Nanobody design against ribosomal protein bS6

A methionine on a beta strand, offering a flexible, nonpolar side chain, is the most distinctive residue of this site on small ribosomal subunit protein bS6 from Caminibacter mediatlanticus. The site also takes in other strand residues, a loop and part of a helix.

Target sequence: MSLRHYETMVIVKPTLTDEEKEAIIDNIKKVISDFKGEVVAVDNIGVRELAYPIEKFERGHYYIIYYKAPAEAVIELERQLRYNEEVLRFMTVKYETKKDIKRWEEMAKNV

Starting binder, a 113-residue nanobody: EVQLVESGGGVVQPGGSLRLSCVASRIGFLIYFMAWYRQTPGNQRDWLATIDLGGSTYYADSVKGRFTVSRDNAKNTVYLQMNSLRPEDTALYYCRDELQSYWGQGTLVTVSS

Here is the predicted structure of the unmutated complex.
Amino acid sequence: MSLRHYETMVIVKPTLTDEEKEAIIDNIKKVISDFKGEVVAVDNIGVRELAYPIEKFERGHYYIIYYKAPAEAVIELERQLRYNEEVLRFMTVKYETKKDIKRWEEMAKNV
Amino acid sequence: EVQLVESGGGVVQPGGSLRLSCVASRIGFLIYFMAWYRQTPGNQRDWLATIDLGGSTYYADSVKGRFTVSRDNAKNTVYLQMNSLRPEDTALYYCRDELQSYWGQGTLVTVSS
């Protein structure tokens, strides 16, 4: 089983309670663990005002999740994020080369 | 923690072009949203353009069609191509990491004959 290095940025509605946001993060962790992956770090960026609205939202609460997982986990994670009405946007980056993986490790360590 | 360094400013005639660069100095840093702003004396910084990590771009009406933002993730660099420059574009130009709220020091663009 080959785990790959991923980073997923997630923007959720800024009006969610702390409990609702935590539930979203816990579900992300559960999906990854169900596929035998490991969440290495969760960077709680916080609320940011955008210079322009995305989908009519002018603010969002940002997280960056650093994790190792098989590709199947990413497919399922993105499917669940796509159907979650409280998730405004997400983007996933895969780190493949030795140089890129070292960069990923440093970023996750600095959370 | 991230240092942003703008470059490429200078003096240009009306109708001319310049390409600005913004380099993030931290190794391995991905900037999910990089924006360009400009400032004239006595005024607040005005948003011009944003590019996200996936390459989607967004522009203020005042520069739409004349300015193009792009990025080279391998070099941690974002560019602002400015065409059809006008005297009103004279300003100090800044890049900003919108997510982490870091600003560069700025690069001066002067449009005059």

Every structure here is computed, and every verdict on binding is a prediction from a modeled interface, not a measurement. Numbering runs sequentially along each chain and follows no antibody scheme. Each trial alters the best design so far, called the parent.

Trial 1. If we swap in G54Y in CDR2, is the binder predicted to hold the target any differently?

Result: Yes, it is predicted to hold on better. Glycine only grazes that methionine, target M91, whereas tyrosine rests against it and hydrogen bonds to the backbone of target T92. A ring with a polar tip seems to suit both partners. This design becomes the parent.

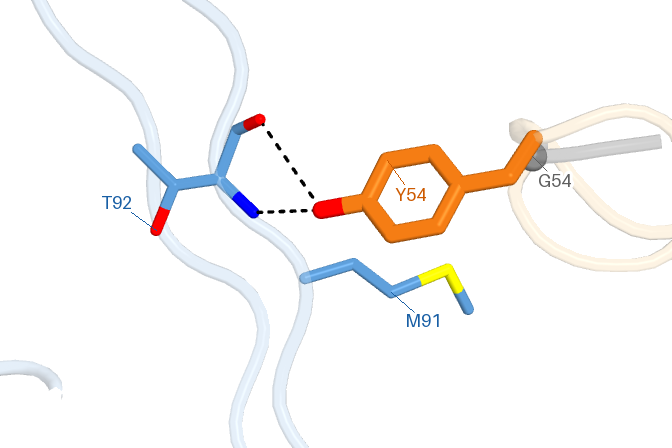
G54Y beside target M91 and T92, with the old side chain in gray, the new one in orange and target residues in blue. The close-ups each come from a single predicted structure, whose polar contacts are dashed; the description keeps to bonds found in a majority of the models.

Trial 2. Which label fits Y54D: beneficial, detrimental or neutral?

Result: Detrimental, by prediction. Aspartate forms a salt bridge with target R89 but gives up target M91 and T92. The charge pair apparently cannot repay the lost packing and hydrogen bond, and Y54 stays.

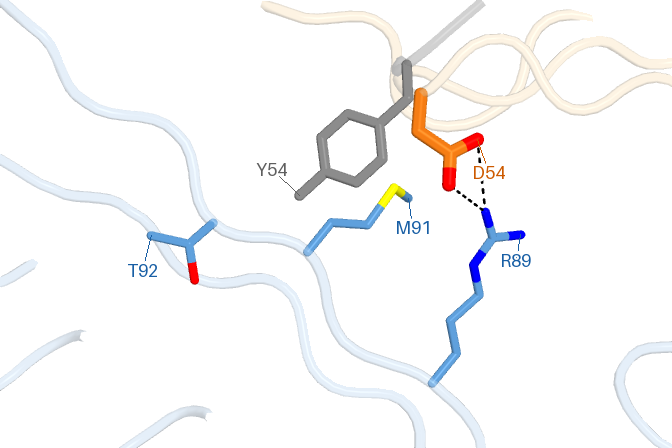
Y54D with target R89, M91 and T92.

Trial 3. Do L30K, L53I and E98Y, one in each CDR, compromise binding?

Result: Yes, predicted binding is compromised. K30 keeps target Y95 but loses target V93, and position 53 moves from that valine to target M91. Y98 lies against target A51 and Y62, and binder R96 gains a salt bridge with target E49. Uncovering the nonpolar valine may outweigh such gains, though no change is tested alone. The parent stays.

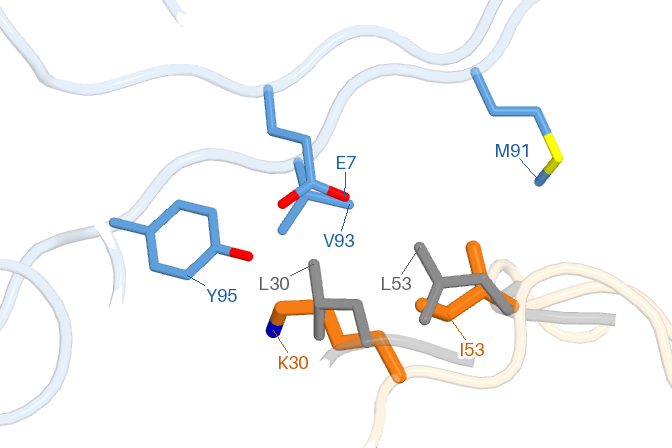
L30K and L53I with target E7, M91, V93 and Y95.

Trial 4. Suppose Y54R is introduced. What happens to binding?

Result: It is predicted to weaken, so Y54 is kept. The variant cannot be placed reliably, which leaves its contacts unknown. A flexible, charged arginine may be a poor substitute for a ring lying on target M91.

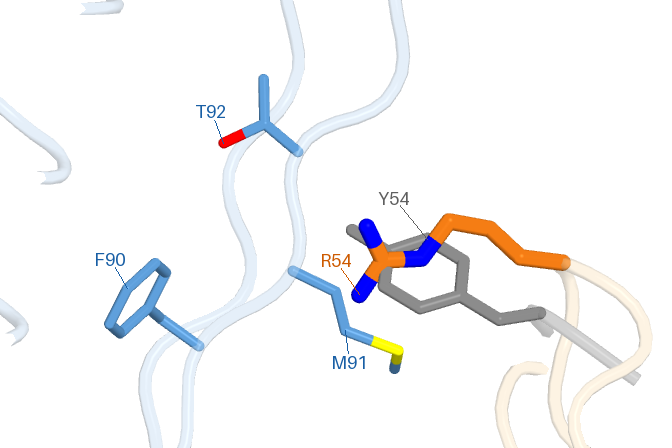
Y54R with target F90, M91 and T92.

Trial 5. With L30Y, Y32M and F33M in CDR1, does the binder hold on any differently?

Result: Yes, it is predicted to lose much of its hold, and no dependable pose emerges. In the parent, which stays, Y32 hydrogen bonds to target E7, and both Y32 and F33 cover target M9 and M91. Losing those rings could be responsible, as could the added bulk at position 30.

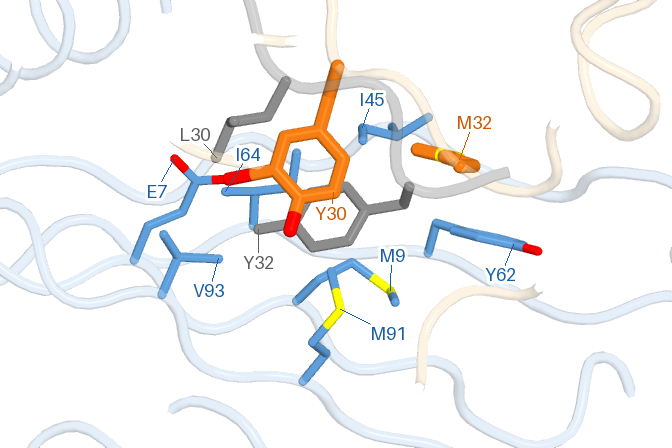
L30Y and Y32M with target E7, M9, I64, M91 and V93.

Trial 6. Is the combination of I27S, Y32N and T50G beneficial, detrimental or neutral?

Result: Strongly detrimental in the model, which finds no settled placement. In the parent, I27 only brushes target R103, while T50 touches target Y52. Glycine has no side chain to offer there, and asparagine is probably too small to span target E7, M9 and M91 as Y32 does. The effects cannot be separated, and none of the changes is kept.

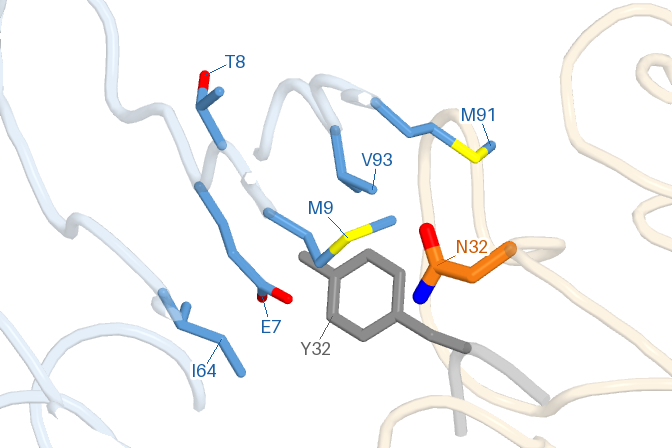
Y32N with target E7, M9, I64 and M91.

Trial 7. Does L53S in CDR2 compromise binding?

Result: Yes, predicted binding is severely compromised. L53 sits against target V93, a pairing of nonpolar side chains that small, polar serine is unlikely to reproduce. The variant's pose is too uncertain to confirm this. L53 stays.

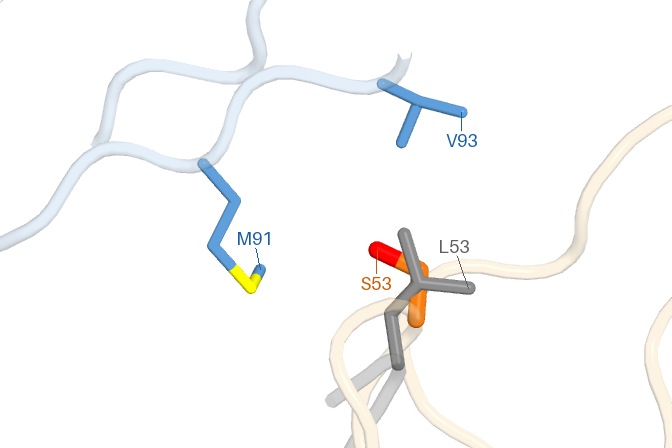
L53S with target M91 and V93.

Trial 8. Suppose G28S is introduced into CDR1. What happens to binding?

Result: Little change is predicted. Glycine skims target R103 and M107 on the helix. Serine makes fuller contact with that arginine, and binder E98 settles against target A51, but these additions seem too modest to matter. The parent is unchanged.

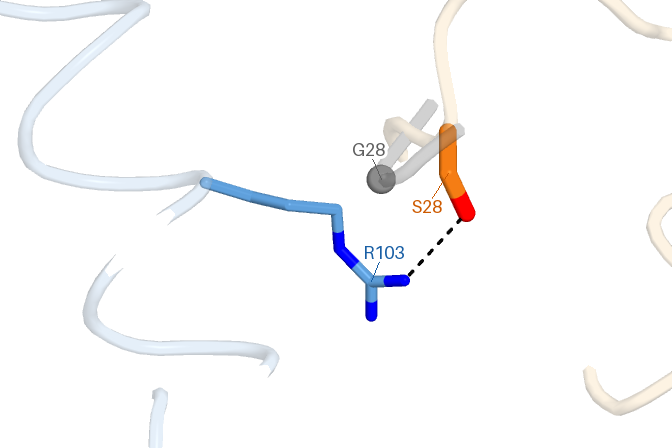
G28S near target R103, with the old binder laid onto the new pose.

Trial 9. If we swap in G28I and Q100Y, does the binder hold on any differently?

Result: Yes, it is predicted to hold on better. I28 lies along target R103, E106 and M107, and its backbone hydrogen bonds to the arginine. In CDR3, Y100 covers target I45, which glutamine hardly reaches. Either may help by burying nonpolar surface, and both pass into the new parent.

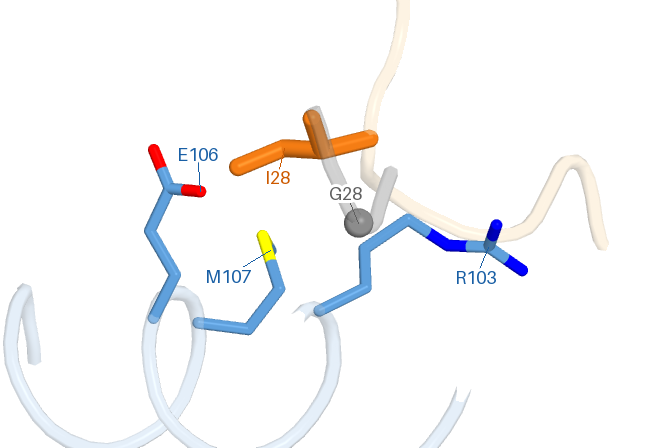
G28I with target R103, E106 and M107.

Trial 10. Which label fits Y58K in CDR2: beneficial, detrimental or neutral?

Result: Strongly detrimental, by prediction, with no trustworthy pose. Y58 leans on target Y52 and hydrogen bonds to target R89. Lysine removes the ring and may bring a positive charge near that arginine, a cost this parent apparently cannot absorb. The parent stays.

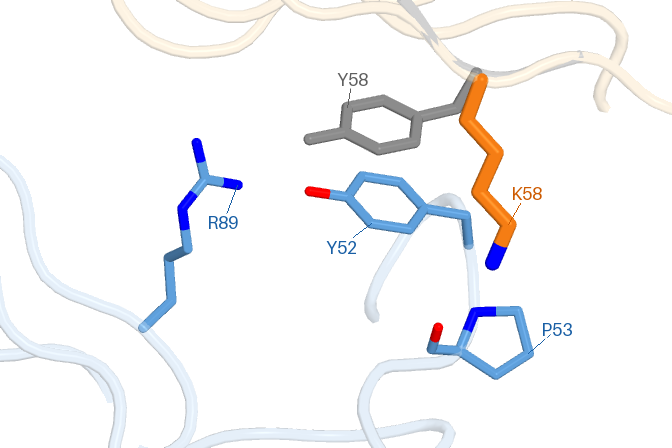
Y58K near target Y52, P53 and R89, with the variant laid onto the parent's pose.

Trial 11. Do Y58K, L99V and S101D together compromise binding?

Result: They don't; they are predicted to strengthen it. K58 touches target Y52 without bonding to target R89. V99 keeps its backbone hydrogen bond to target R48 and its contact with target Y62, but lets go of target I64. Unlike serine, D101 rests against target R48, where its charge is complementary. Binder R96 and E98 gain hydrogen bonds to the target's E49 backbone and Y62, respectively, while binder F33 loses target I11, Y52 and Y62.

Since Y58K alone is harmful, one or both CDR3 changes presumably compensate, perhaps by reseating that loop. All three enter the new parent.

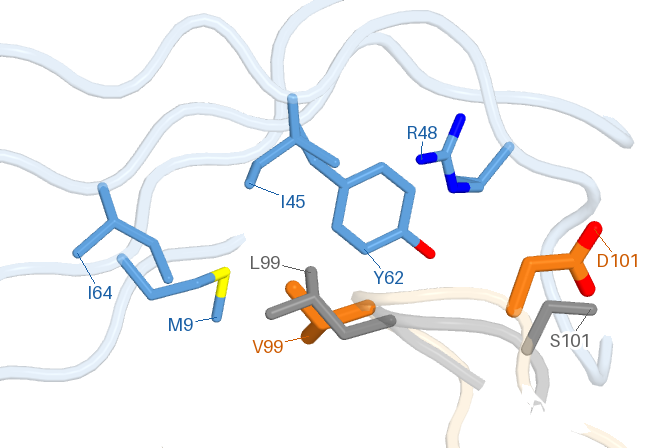
L99V and S101D with target I45, R48, Y62 and I64.

Trial 12. Suppose Y32L, R96F and E98V are introduced. What happens to binding?

Result: It is predicted to weaken greatly, and the binder's position is unresolved. The original side chains hydrogen bond to the target's E7, E49 backbone and Y62, respectively. None of the nonpolar replacements can do so, which plausibly explains the loss. The parent stays.

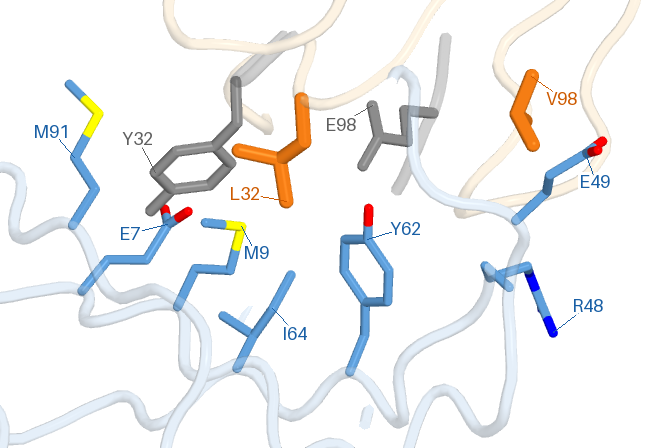
Y32L and E98V with target E7, M9, E49, Y62 and M91.

Trial 13. With L30F, does the binder hold on any differently?

Result: Yes, its predicted hold is far weaker. Phenylalanine still meets target V93 and Y95 but loses target E7, and binder I28 comes away from target E106 and M107. Despite new contacts elsewhere with target I11 and L50, the larger ring may be nudging CDR1 off the helix. L30 stays.

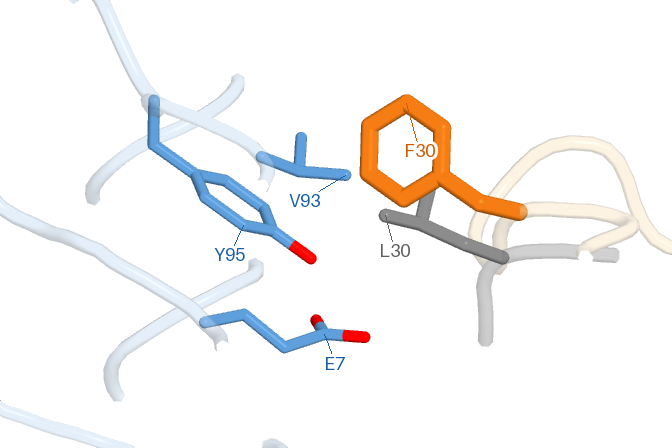
L30F with target E7, V93 and Y95.

Trial 14. Are F29H and L30G together beneficial, detrimental or neutral?

Result: Strongly detrimental in the model. Histidine preserves the contact of F29 with target M107, but glycine scarcely reaches target E7, V93 and Y95, and binder I28 loses target E106. The gap left by leucine is a likely cause, although histidine may contribute. Neither change is kept.

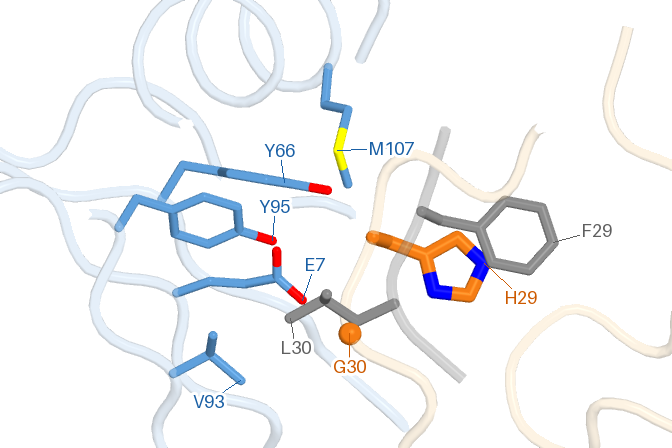
F29H and L30G with target E7, V93, Y95 and M107.

Trial 15. Do I28V, E98Q and Y100I compromise binding?

Result: Yes, predicted binding is badly compromised. V28 only grazes the helix and lacks the backbone bond to target R103. Q98 trades target Y62 for target A51, and I100 loses target I45 and I64. Both CDR1 and CDR3 appear to give up useful contacts, and the parent stays.

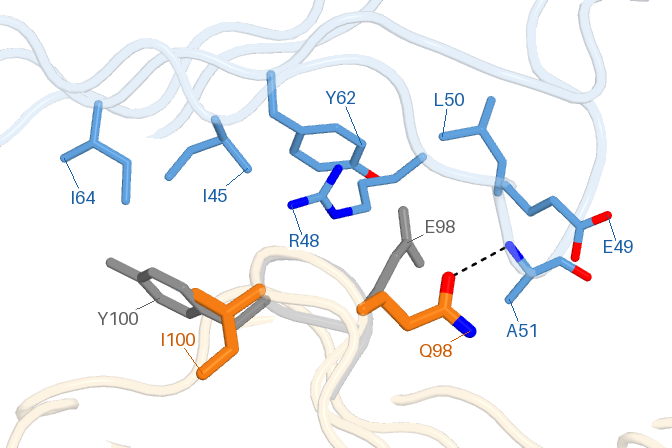
E98Q and Y100I with target I45, R48, A51, Y62 and I64.

Trial 16. Suppose Y100I is introduced alone. What happens to binding?

Result: It is predicted to weaken sharply. Tyrosine covers target I45 and I64, whereas isoleucine finds no lasting contact. The binder shifts, and its I28 loses target E106 and M107. Being nonpolar is evidently not enough here, and the ring's reach probably matters. Y100 stays.

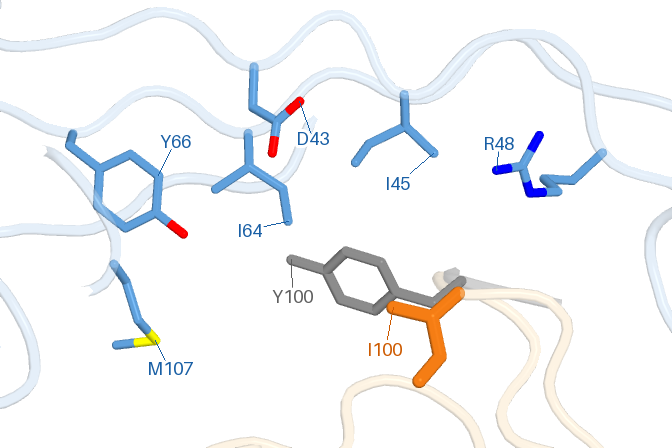
Y100I with target I45, R48, I64 and M107.

Trial 17. If we swap in L30E, Y32V and V99I, does the binder hold on any differently?

Result: Yes, it is predicted to hold far less well, with no clear placement. E30 could put a like charge beside target E7, while V32 cannot supply tyrosine's hydrogen bond to it. The part played by I99 is unknown. The parent stays.

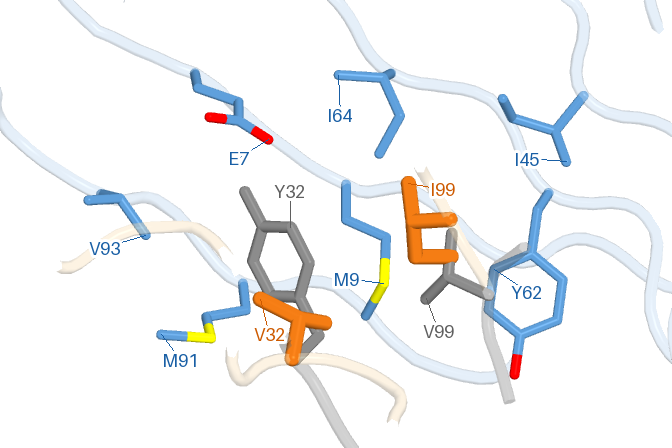
Y32V and V99I with target E7, M9, Y62, I64 and M91.

Trial 18. Which label fits F29V, E98Y and V99D together: beneficial, detrimental or neutral?

Result: Strongly detrimental, by prediction, so the parent stays. The changes shrink the side chain facing target M107, replace the glutamate bonded to target Y62, and put a charge where valine meets that same ring. Any of these could hurt, and there is no reliable pose to distinguish them.

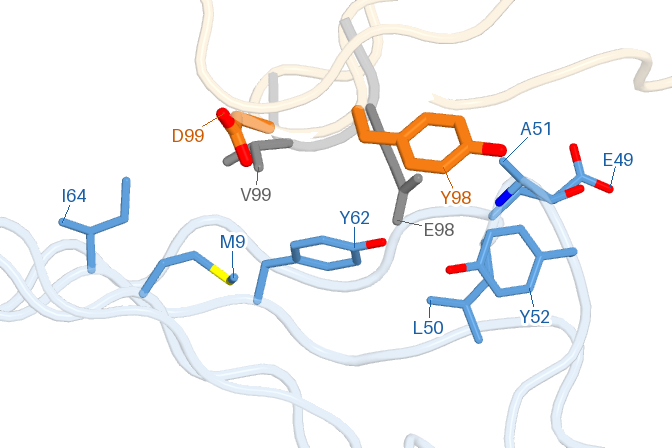
V99D and E98Y near target A51, Y62 and I64, with the variant laid onto the parent's pose.

Trial 19. Do Y32E and Y54P compromise binding?

Result: Yes, predicted binding is severely compromised. Both new residues still touch target M91, but E32 places a negative charge near target E7 instead of hydrogen bonding to it, and P54 loses the bond to target T92. Repulsion and lost hydrogen bonds probably combine. Neither change is kept.

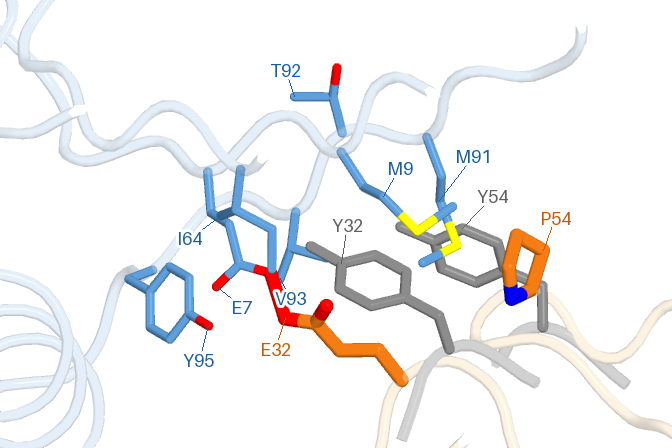
Y32E and Y54P with target E7, M9, M91 and T92.

The best design is the parent from trial 11, carrying G28I, G54Y, Y58K, L99V, Q100Y and S101D. It is predicted to bind far better than the start, and its interface is modeled with confidence.

Final sequence: EVQLVESGGGVVQPGGSLRLSCVASRIIFLIYFMAWYRQTPGNQRDWLATIDLYGSTKYADSVKGRFTVSRDNAKNTVYLQMNSLRPEDTALYYCRDEVYDYWGQGTLVTVSS

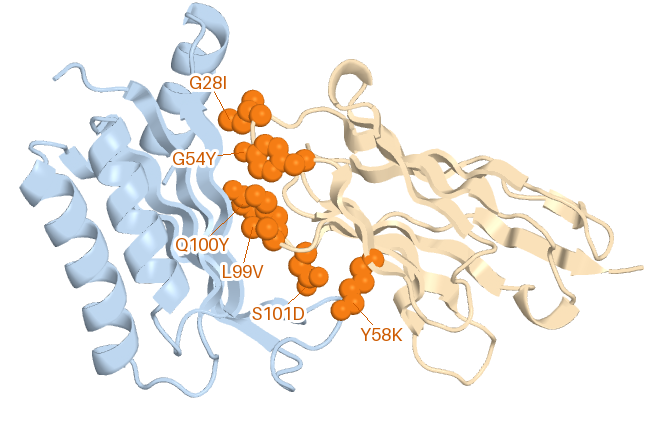
The final complex, with the target in pale blue, the binder in pale orange and side chains that differ from the start as orange spheres.

On this target, the predictions favor covering the nonpolar strand surface while satisfying nearby polar groups. Binder Y32 covers target M9, M91 and V93 and bonds to target E7, with binder F33 alongside, although neither position is tested alone. Single changes support tyrosine at 54 against target M91 and T92, tyrosine at 100 over target I45 and I64, and leucine at 30 and 53.

Around that core, the favored design sets nonpolar I28 and F29 against the helix, and framework Y37 and W47 against the target's loop. Its CDR3 offers charged hydrogen-bonding side chains at 96 and 98, with V99 and D101 meeting target R48. Lysine at 58 is favored only in company with the changes at 99 and 101.

The predictions disfavor aspartate or arginine at 54, serine at 53, phenylalanine at 30 and isoleucine at 100. They also disfavor the combinations that remove Y32, including those that bring an acidic side chain toward target E7.